# Fitting a nanobody to a DUF4258 protein

The site on this archaeal DUF4258 domain-containing protein posed a mixed chemical problem. Isoleucine, leucine and tyrosine side chains lay exposed on helices, next to a stretch of strand and loop studded with lysines. A binder had to cover the greasy parts while accommodating the charges and backbone groups around them.

Target sequence: MIIYKDLKKLKEDVTKLIQDSQYIIQWHHIKPLHPEIEKIDVISTLLYGKYAVDKHVEWRYLSWSKLTLRKKLVRVVFEVRKNNGKKIIVVTAFEEE

Starting nanobody: EVQLVESGGGLVQPGGSLRLSCTASGMTSDSSRMGWYRQAPGNQRELAATIFNTGIPFYADSVKGRFTISRDKNTVYLQMNSLKPEDTAVYYCHLLEVIDEFSADQYWGQGTQVTVSS

Computed backbone of the complex, before any changes:
Amino acid sequence: MIIYKDLKKLKEDVTKLIQDSQYIIQWHHIKPLHPEIEKIDVISTLLYGKYAVDKHVEWRYLSWSKLTLRKKLVRVVFEVRKNNGKKIIVVTAFEEE
Amino acid sequence: EVQLVESGGGLVQPGGSLRLSCTASGMTSDSSRMGWYRQAPGNQRELAATIFNTGIPFYADSVKGRFTISRDKNTVYLQMNSLKPEDTAVYYCHLLEVIDEFSADQYWGQGTQVTVSS
Repeated sequence: MIIYKDLKKLKEDVTKLIQDSQYIIQWHHIKPLHPEIEKIDVISTLLYGKYAVDKHVEWRYLSWSKLTLRKKLVRVVFEVRKNNGKKIIVVTAFEEE
Repeated sequence: EVQLVESGGGLVQPGGSLRLSCTASGMTSDSSRMGWYRQAPGNQRELAATIFNTGIPFYADSVKGRFTISRDKNTVYLQMNSLKPEDTAVYYCHLLEVIDEFSADQYWGQGTQVTVSS
């Protein structure tokens, strides 16, 4: 697990990792509970969303935006793991009311 | 007063190629994505390809490897190779212009018919 002290640096790294296709979205968790979430929603939120650190898990991050065609708030929960290079692991994603 | 000017399209045989272009004028934000959604008769409009201002492309699985999207500032190009009858649709240029994390404006072109028929 990589811990970021600067969310601006985190967002820069996330952008590079997406560009290099270094990410995994855990669809087996997301789709049964949140079938409305599409890959483009996740990527758009990671690229343009607001970032925060999870309140309880210091190596877990939140990003959220309201940029879908449905105009719904999307929240993405993710980590950056180092295992033969850095990768984004999208733990879950969902729409909020 | 964003305006989208589309060009390209037409009739082609299976295995053929077409190139679409779309130019946006009047944009006010540096953060955006541009691309194409397509709609076949009786179907919902679906994303075919889009490209972010960062240069990061995104493709639907059904077109990956056959379509290539590229972008030069406010103009986007879609190179469509190895076309199949299932690619027959109206292709709509789409611009999503990001205002902030919680607000975006969306714009649609009038649509361009692509027909793949033997």

All structures and binding effects here were computed, and none was measured. Numbering is sequential along each chain, with no antibody scheme applied. Mutated residues are always the nanobody's, and the residues they touch are the target's.

At the outset, CDR1 and CDR2 faced the target's helices, CDR3 reached from target Y48 across to the strands, and framework Y37 and W108 lay against target L69. Each step was made on the working design, the best so far, and compared with it.

## Step 1: F58V and L96Y

F58 in CDR2 rested on target K39 and I40, while L96 in CDR3 only grazed target L67. In the double variant, predicted recognition of the target was essentially intact, and neither mutation was kept. V58 retained both partners, and Y96 met L67 and L69, hydrogen-bonding to the L67 backbone. Losses elsewhere, including the contact of nanobody F102 with target L73, may have offset the gains.

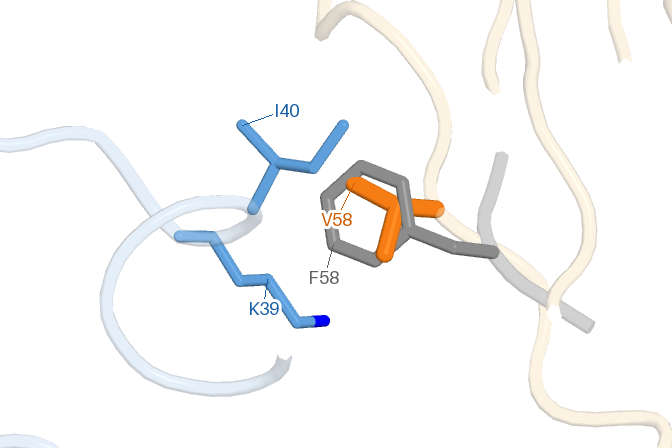
F58V beside target K39 and I40, with the old side chain gray, the new one orange and target residues blue. Here and below, any dashes link polar atoms that lie close in one sampled model; the text goes by what most predictions agree on, which may be fewer bonds.

## Step 2: F58I

The same ring, lying on target K39 and I40, was replaced by isoleucine alone. What this did, basically, was boost predicted binding, and the variant became the working design. I58 traded K39 for I43, while nanobody R33 and T50 moved onto target I40 as F52 left it. That rearrangement had also appeared in step 1, so the distinguishing feature was probably the reach to I43, an aliphatic partner that valine had missed.

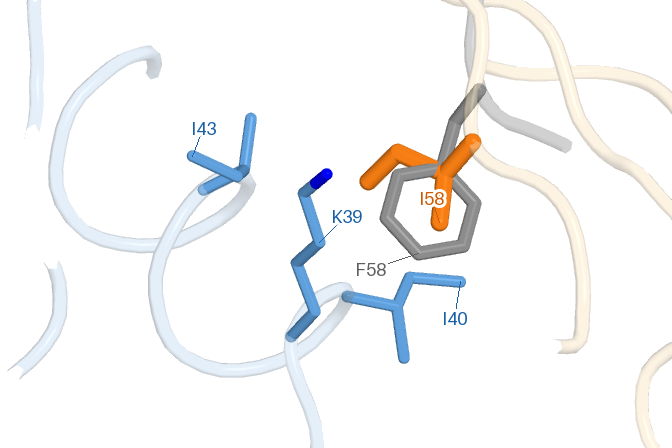
F58I with target K39, I40 and I43.

## Step 3: V98I

V98 in CDR3 bridged target Y48 and L67. With isoleucine there, the modelled complex seemed about as tightly bound, so valine stayed. I98 touched the same residues, while nanobody S32 lost its backbone hydrogen bond to target Y48 and F102 slipped off target L73. The extra carbon apparently found nothing useful to cover.

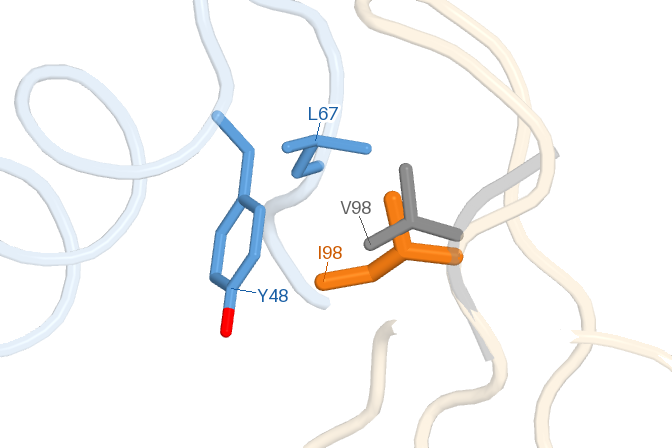
V98I with target Y48 and L67.

## Step 4: R33E, N53R, I58T and Q106F

R33 in CDR1 lay along target I40 and hydrogen-bonded to S44. N53 in CDR2 bonded to target Y48, I58 covered I40 and I43, and Q106 in CDR3 brushed T68 and L69. The model expected binding to fall steeply, and the set was discarded. The variant could not be placed reliably on the target. Reversing the charge at 33 and making 58 polar were plausible causes, though neither was isolated.

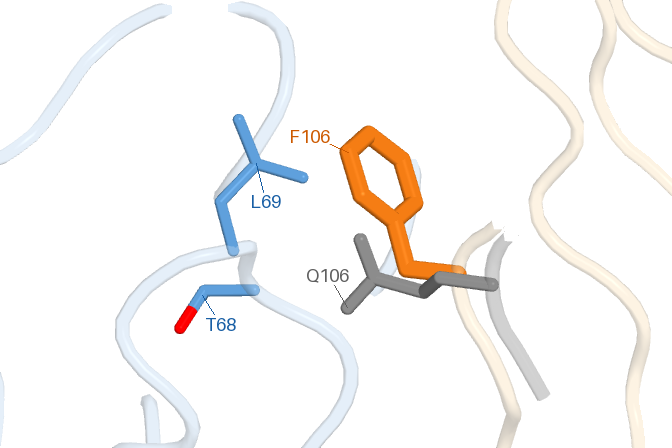
Q106F near target T68 and L69, with the variant laid onto the earlier design's pose.

## Step 5: E101H

E101 in CDR3 lay against target G49 and K50 and made a backbone-to-backbone hydrogen bond with K66. What histidine produced was practically unaltered predicted binding, and it was not adopted. H101 preserved those contacts and added a hydrogen bond to the Y48 backbone. The acid therefore seemed dispensable, despite the neighbouring lysine.

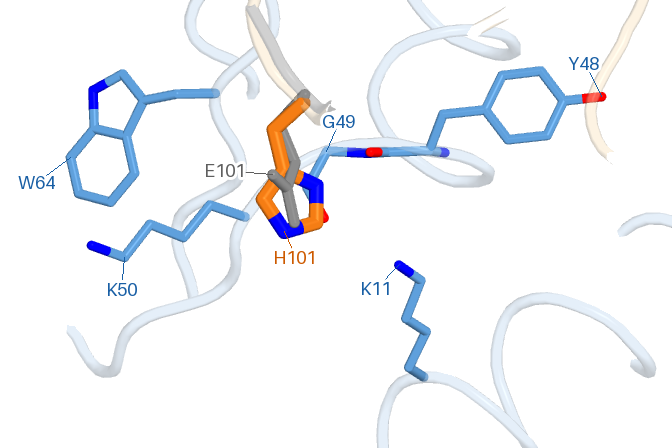
E101H among target K11, Y48, G49, K50 and W64.

## Step 6: E97D and E101P

E97 in CDR3 had no lasting contact with the target, and E101 still sat on G49 and K50, bonded to the K66 backbone. Together the mutations made the nanobody bind better in the model, and both were carried forward. D97 stayed clear of the target, whereas P101 added Y48 to the existing contacts. Nanobody Q106 also settled on target L69 and bonded to its backbone. Proline may have stiffened the loop in a useful shape, but an indirect contribution from D97 could not be excluded.

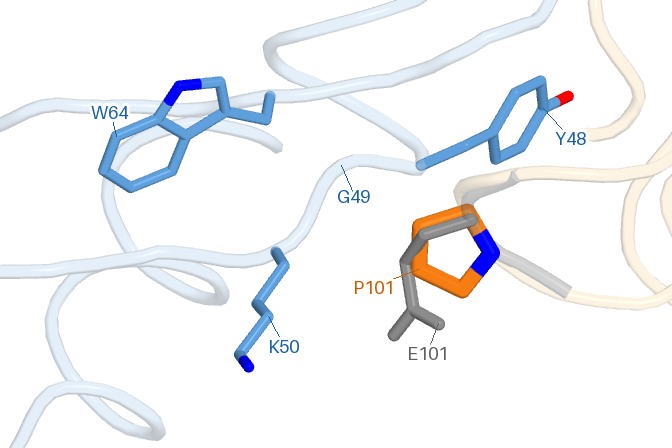
E101P with target Y48, G49, K50 and W64.

## Step 7: S31P, F52L, P101N and F102G

S31 in CDR1 touched target Y48, and F52 in CDR2 spanned I43, S44, L47 and Y48. In CDR3, P101 covered target Y48 through K50, and F102 nestled among K50, W64, S65, K66 and L73. Predicted recognition was poorer, and the working design stood. P31 lost steady contact, L52 held only L47, and N101 only K50. G102 made backbone hydrogen bonds to Y48 and K66, which probably could not repay the surface lost with both aromatic rings.

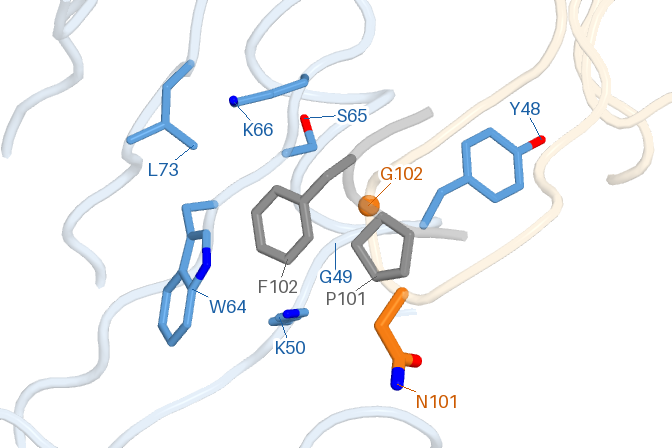
F102G and P101N with target Y48, G49, K50, W64, S65, K66 and L73.

## Step 8: R33Q and P101V

R33 held target I40 and S44, while P101 lay across Y48, G49 and K50. The pair sharply reduced predicted binding and was dropped. Q33 lost the S44 bond and scarcely reached I40. V101 kept the K66 backbone bond but left Y48, and neighbouring F102 came away from target K50, S65 and K66. Both loops seemed to have loosened, so the blame could not be divided.

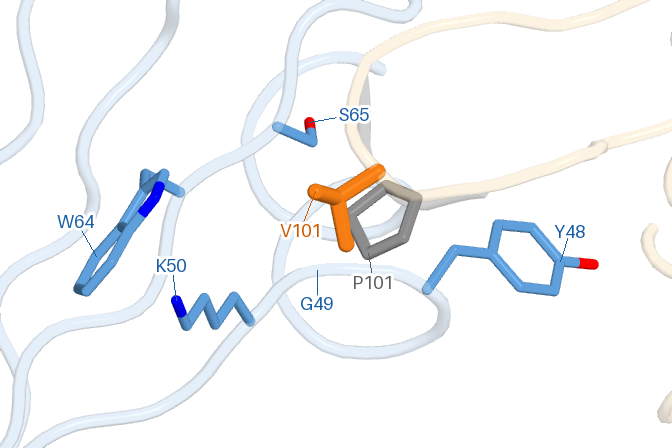
P101V with target Y48, G49, K50, W64 and S65.

## Step 9: T54I and P101R

T54 in CDR2 made a backbone hydrogen bond to target Q19, and P101 rested on Y48 through K50. With these mutations the modelled complex seemed much more loosely bound, and neither was retained. I54 lay against Q19 and L47 but lacked the bond. R101 gave up Y48, and nanobody Q106 lost its bond to target L69. A positive charge beside target K50 may have contributed.

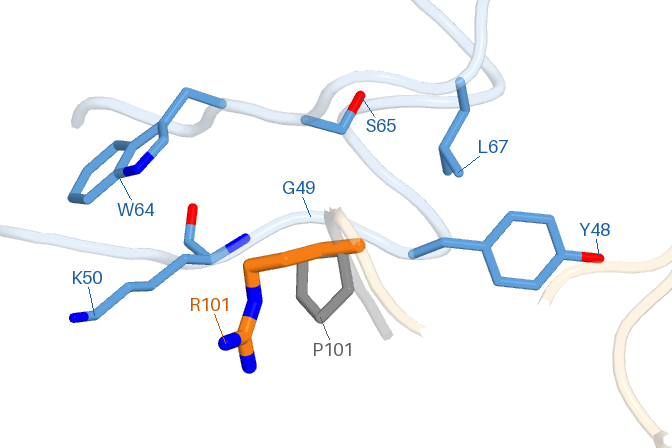
P101R with target Y48, G49, K50, W64, S65 and L67.

## Step 10: V98H and P101G

V98 sat between target Y48 and L67, with P101 also touching Y48 as well as G49 and K50. The model expected a large fall in binding, so both original residues stayed. H98 made no stable contact, and nanobody I99 took over its partners. G101 kept only the K66 backbone bond, while hydrogen bonds to target Q19, Y48 and L69 disappeared elsewhere. A more polar, more flexible CDR3 had probably shifted its seating.

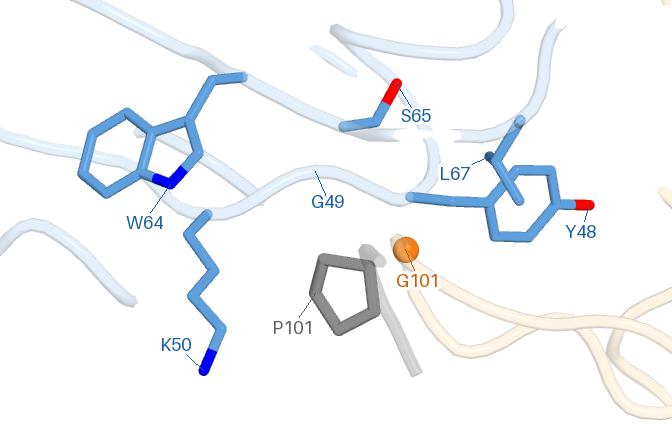
P101G with target Y48, G49, K50, W64, S65 and L67.

## Step 11: S32W

S32 in CDR1 engaged target Y48 through a backbone hydrogen bond. Tryptophan produced about the same predicted binding and was not kept at this step. The bond survived and the indole gained no partner, suggesting that the main chain did the work here.

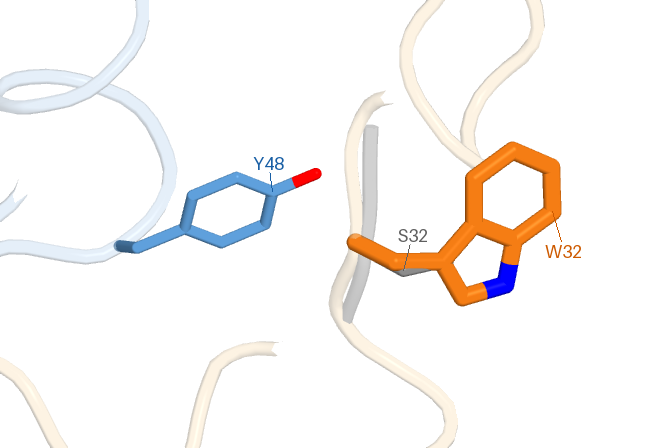
S32W beside target Y48.

## Step 12: I56V

I56 in CDR2 leaned on target I18, Q19 and L47. Valine made the nanobody bind no differently, as far as the model could tell, and the working design was unchanged. V56 no longer reached L47, but nanobody T54 closed onto target Q19, perhaps compensating.

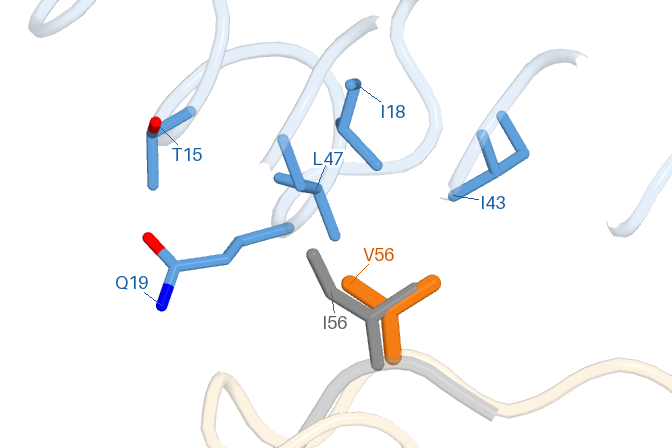
I56V with target T15, I18, Q19, I43 and L47.

## Step 13: S32W, T54V, I56V and S103D

S32 and T54 made backbone hydrogen bonds to target Y48 and Q19 respectively. I56 touched I18, Q19 and L47, and S103 in CDR3 skimmed K66 and L67. Predicted recognition was better, and all four mutations entered the working design.

V54 kept its bond and lay against Q19 and L47, covering the leucine that V56 had vacated. W32 retained its bond, and D103 remained peripheral, although its charge might have suited target K66. Since S32W and I56V had each been neutral alone, T54V, S103D or the combination probably accounted for the gain.

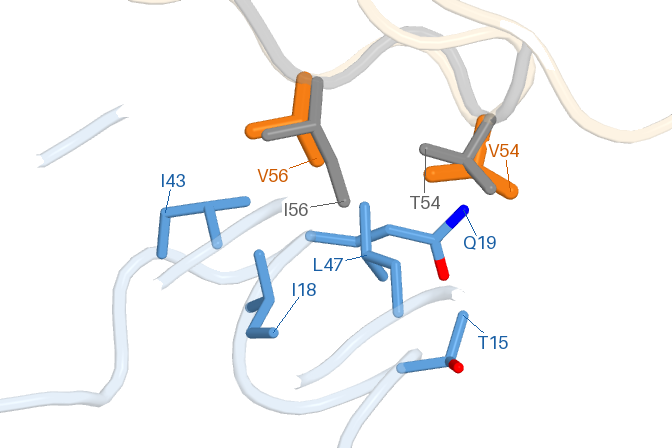
I56V and T54V with target T15, I18, Q19, I43 and L47.

## Step 14: R33K, F52H, I58L and H94D

R33 now bonded to the target's L67 backbone as well as holding I40 and S44. F52 covered I43, S44, L47 and Y48, I58 met K39, I40 and I43, and H94 at the base of CDR3 touched L69. The mutations cut predicted binding drastically and were rejected. No trustworthy bound arrangement emerged. Perhaps lysine could not reproduce arginine's hydrogen bonds, or the more polar residues at 52 and 94 suited their greasy partners poorly.

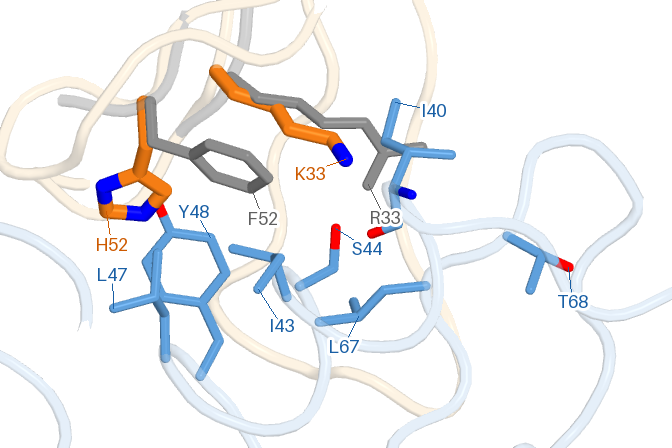
F52H and R33K near target I40, I43, S44, L47, Y48, L67 and T68, with the variant laid onto the earlier design's pose.

## Step 15: V54D and L96N

V54 lay on target Q19 and L47, and L96 on target L67. The complex was predicted to be far more loosely bound, and the pair was set aside. The model found no convincing placement. Each mutation put a polar group where a leucine had been contacted, which could have made burial costly.

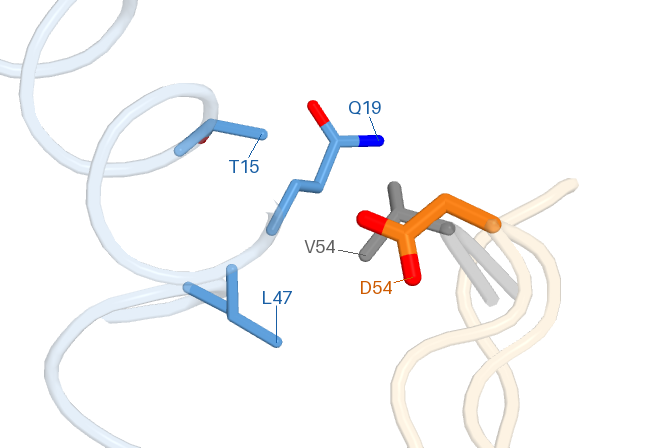
V54D near target T15, Q19 and L47, with the variant laid onto the earlier design's pose.

## Step 16: F52D, V54M, I58P and L96F

F52, V54 and I58 together covered the target's helical patch, including Q19, I40, I43, L47 and Y48, while L96 touched L67. The model expected binding to plunge, and nothing was carried forward. The binding geometry was unresolved, but an acid on the hydrophobic patch and a proline in CDR2 were both reasonable suspects.

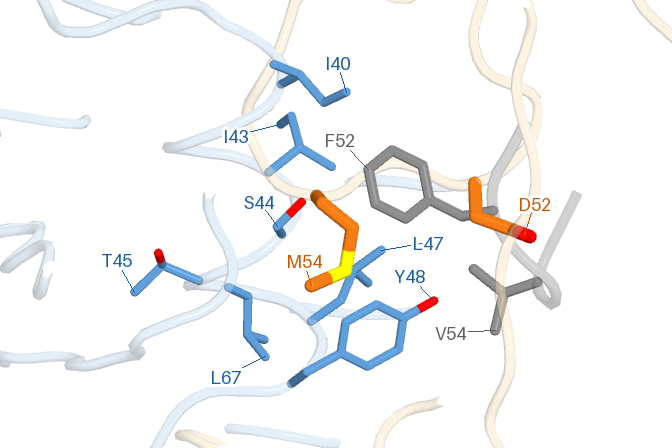
V54M and F52D with target I40, I43, S44, T45, L47, Y48 and L67, the variant laid onto the earlier design's pose.

## Step 17: F52W

F52 rested on target I43, S44, L47 and Y48. Tryptophan produced much weaker predicted binding, so phenylalanine remained. W52 kept all those partners, added I40 and hydrogen-bonded to S44. However, nanobody R33 lost its bond to the target's L67 backbone, and V54 its packing against Q19. The larger ring may have crowded its neighbours, though the contacts alone did not explain so large a drop.

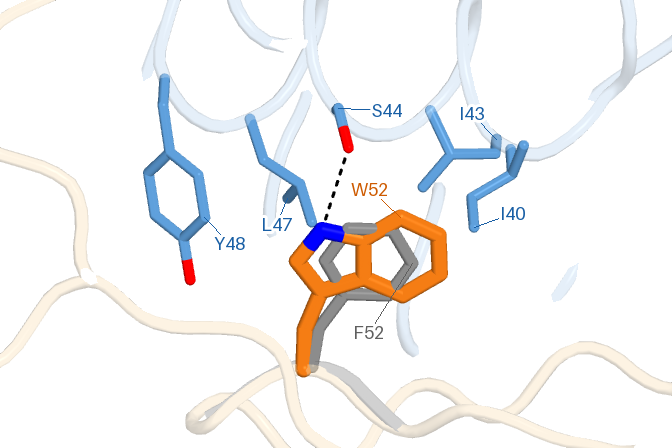
F52W with target I40, I43, S44, L47 and Y48.

## Step 18: T50V, F52E, I58V and L96G

T50 in CDR2 touched target I40, with F52 and I58 covering the surrounding helical surface and L96 contacting L67. These mutations made the nanobody bind far worse in the model and were abandoned. No dependable complex was obtained. Charge at 52, together with lost bulk at 58 and 96, probably undermined the hydrophobic contact.

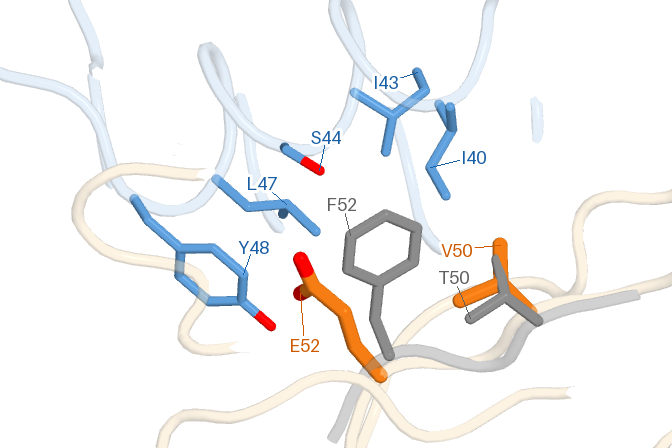
F52E and T50V with target I40, I43, S44, L47 and Y48, the variant laid onto the earlier design's pose.

## Step 19: R33K, V98L, F102I and D103E

R33 linked target I40, S44 and L67, and V98 bridged Y48 and L67. F102 filled the site around W64 and L73, while D103 grazed K66 and L67. Predicted recognition was much poorer, and the set was not kept. K33 retained I40 but neither hydrogen bond, L98 lost L67, and E103 stayed marginal. I102 bonded to the K66 backbone but no longer reached L73. These chemically conservative changes seemed to have cost a fit that depended on exact shape.

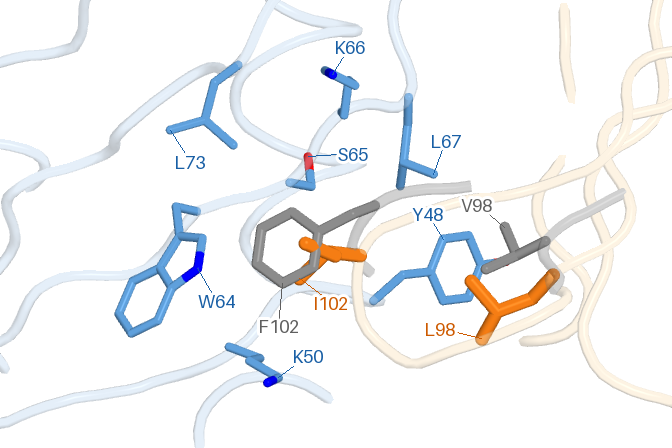
F102I and V98L with target Y48, K50, W64, S65, K66, L67 and L73.

## The resulting design

The best design came from step 13 and carried S32W, T54V, I56V, F58I, E97D, E101P and S103D. Its predicted binding was far better than that of the start, with a confidently modelled interface.

Final nanobody: EVQLVESGGGLVQPGGSLRLSCTASGMTSDSWRMGWYRQAPGNQRELAATIFNVGVPIYADSVKGRFTISRDKNTVYLQMNSLKPEDTAVYYCHLLDVIDPFDADQYWGQGTQVTVSS

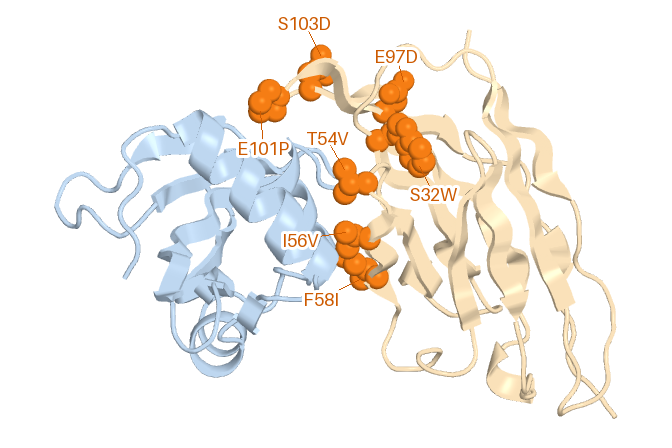
The whole final complex, with the target pale blue, the nanobody pale orange and side chains that differ from the start as orange spheres.

## What this target wants

On the target's helices, the predictions favored closely fitted hydrophobic side chains: phenylalanine at nanobody position 52 over target L47 and Y48, isoleucine at 58 against I40 and I43, and valines at 54 and 56 around Q19. Arginine at 33 offered the reach and hydrogen bonds to link target S44 with the L67 backbone.

In CDR3, they favored leucine at 96, a branched aliphatic residue at 98 between target Y48 and L67, proline at 101, and phenylalanine at 102 beside target W64 and L73. Position 32 tolerated both small and large side chains.

The predictions argued against enlarging F52 and, less directly, against polar groups on the hydrophobic patches or replacing R33, P101 or F102, since that evidence came from combined mutations. Extra contacts alone were a poor guide, and were best judged alongside what the neighbouring residues lost.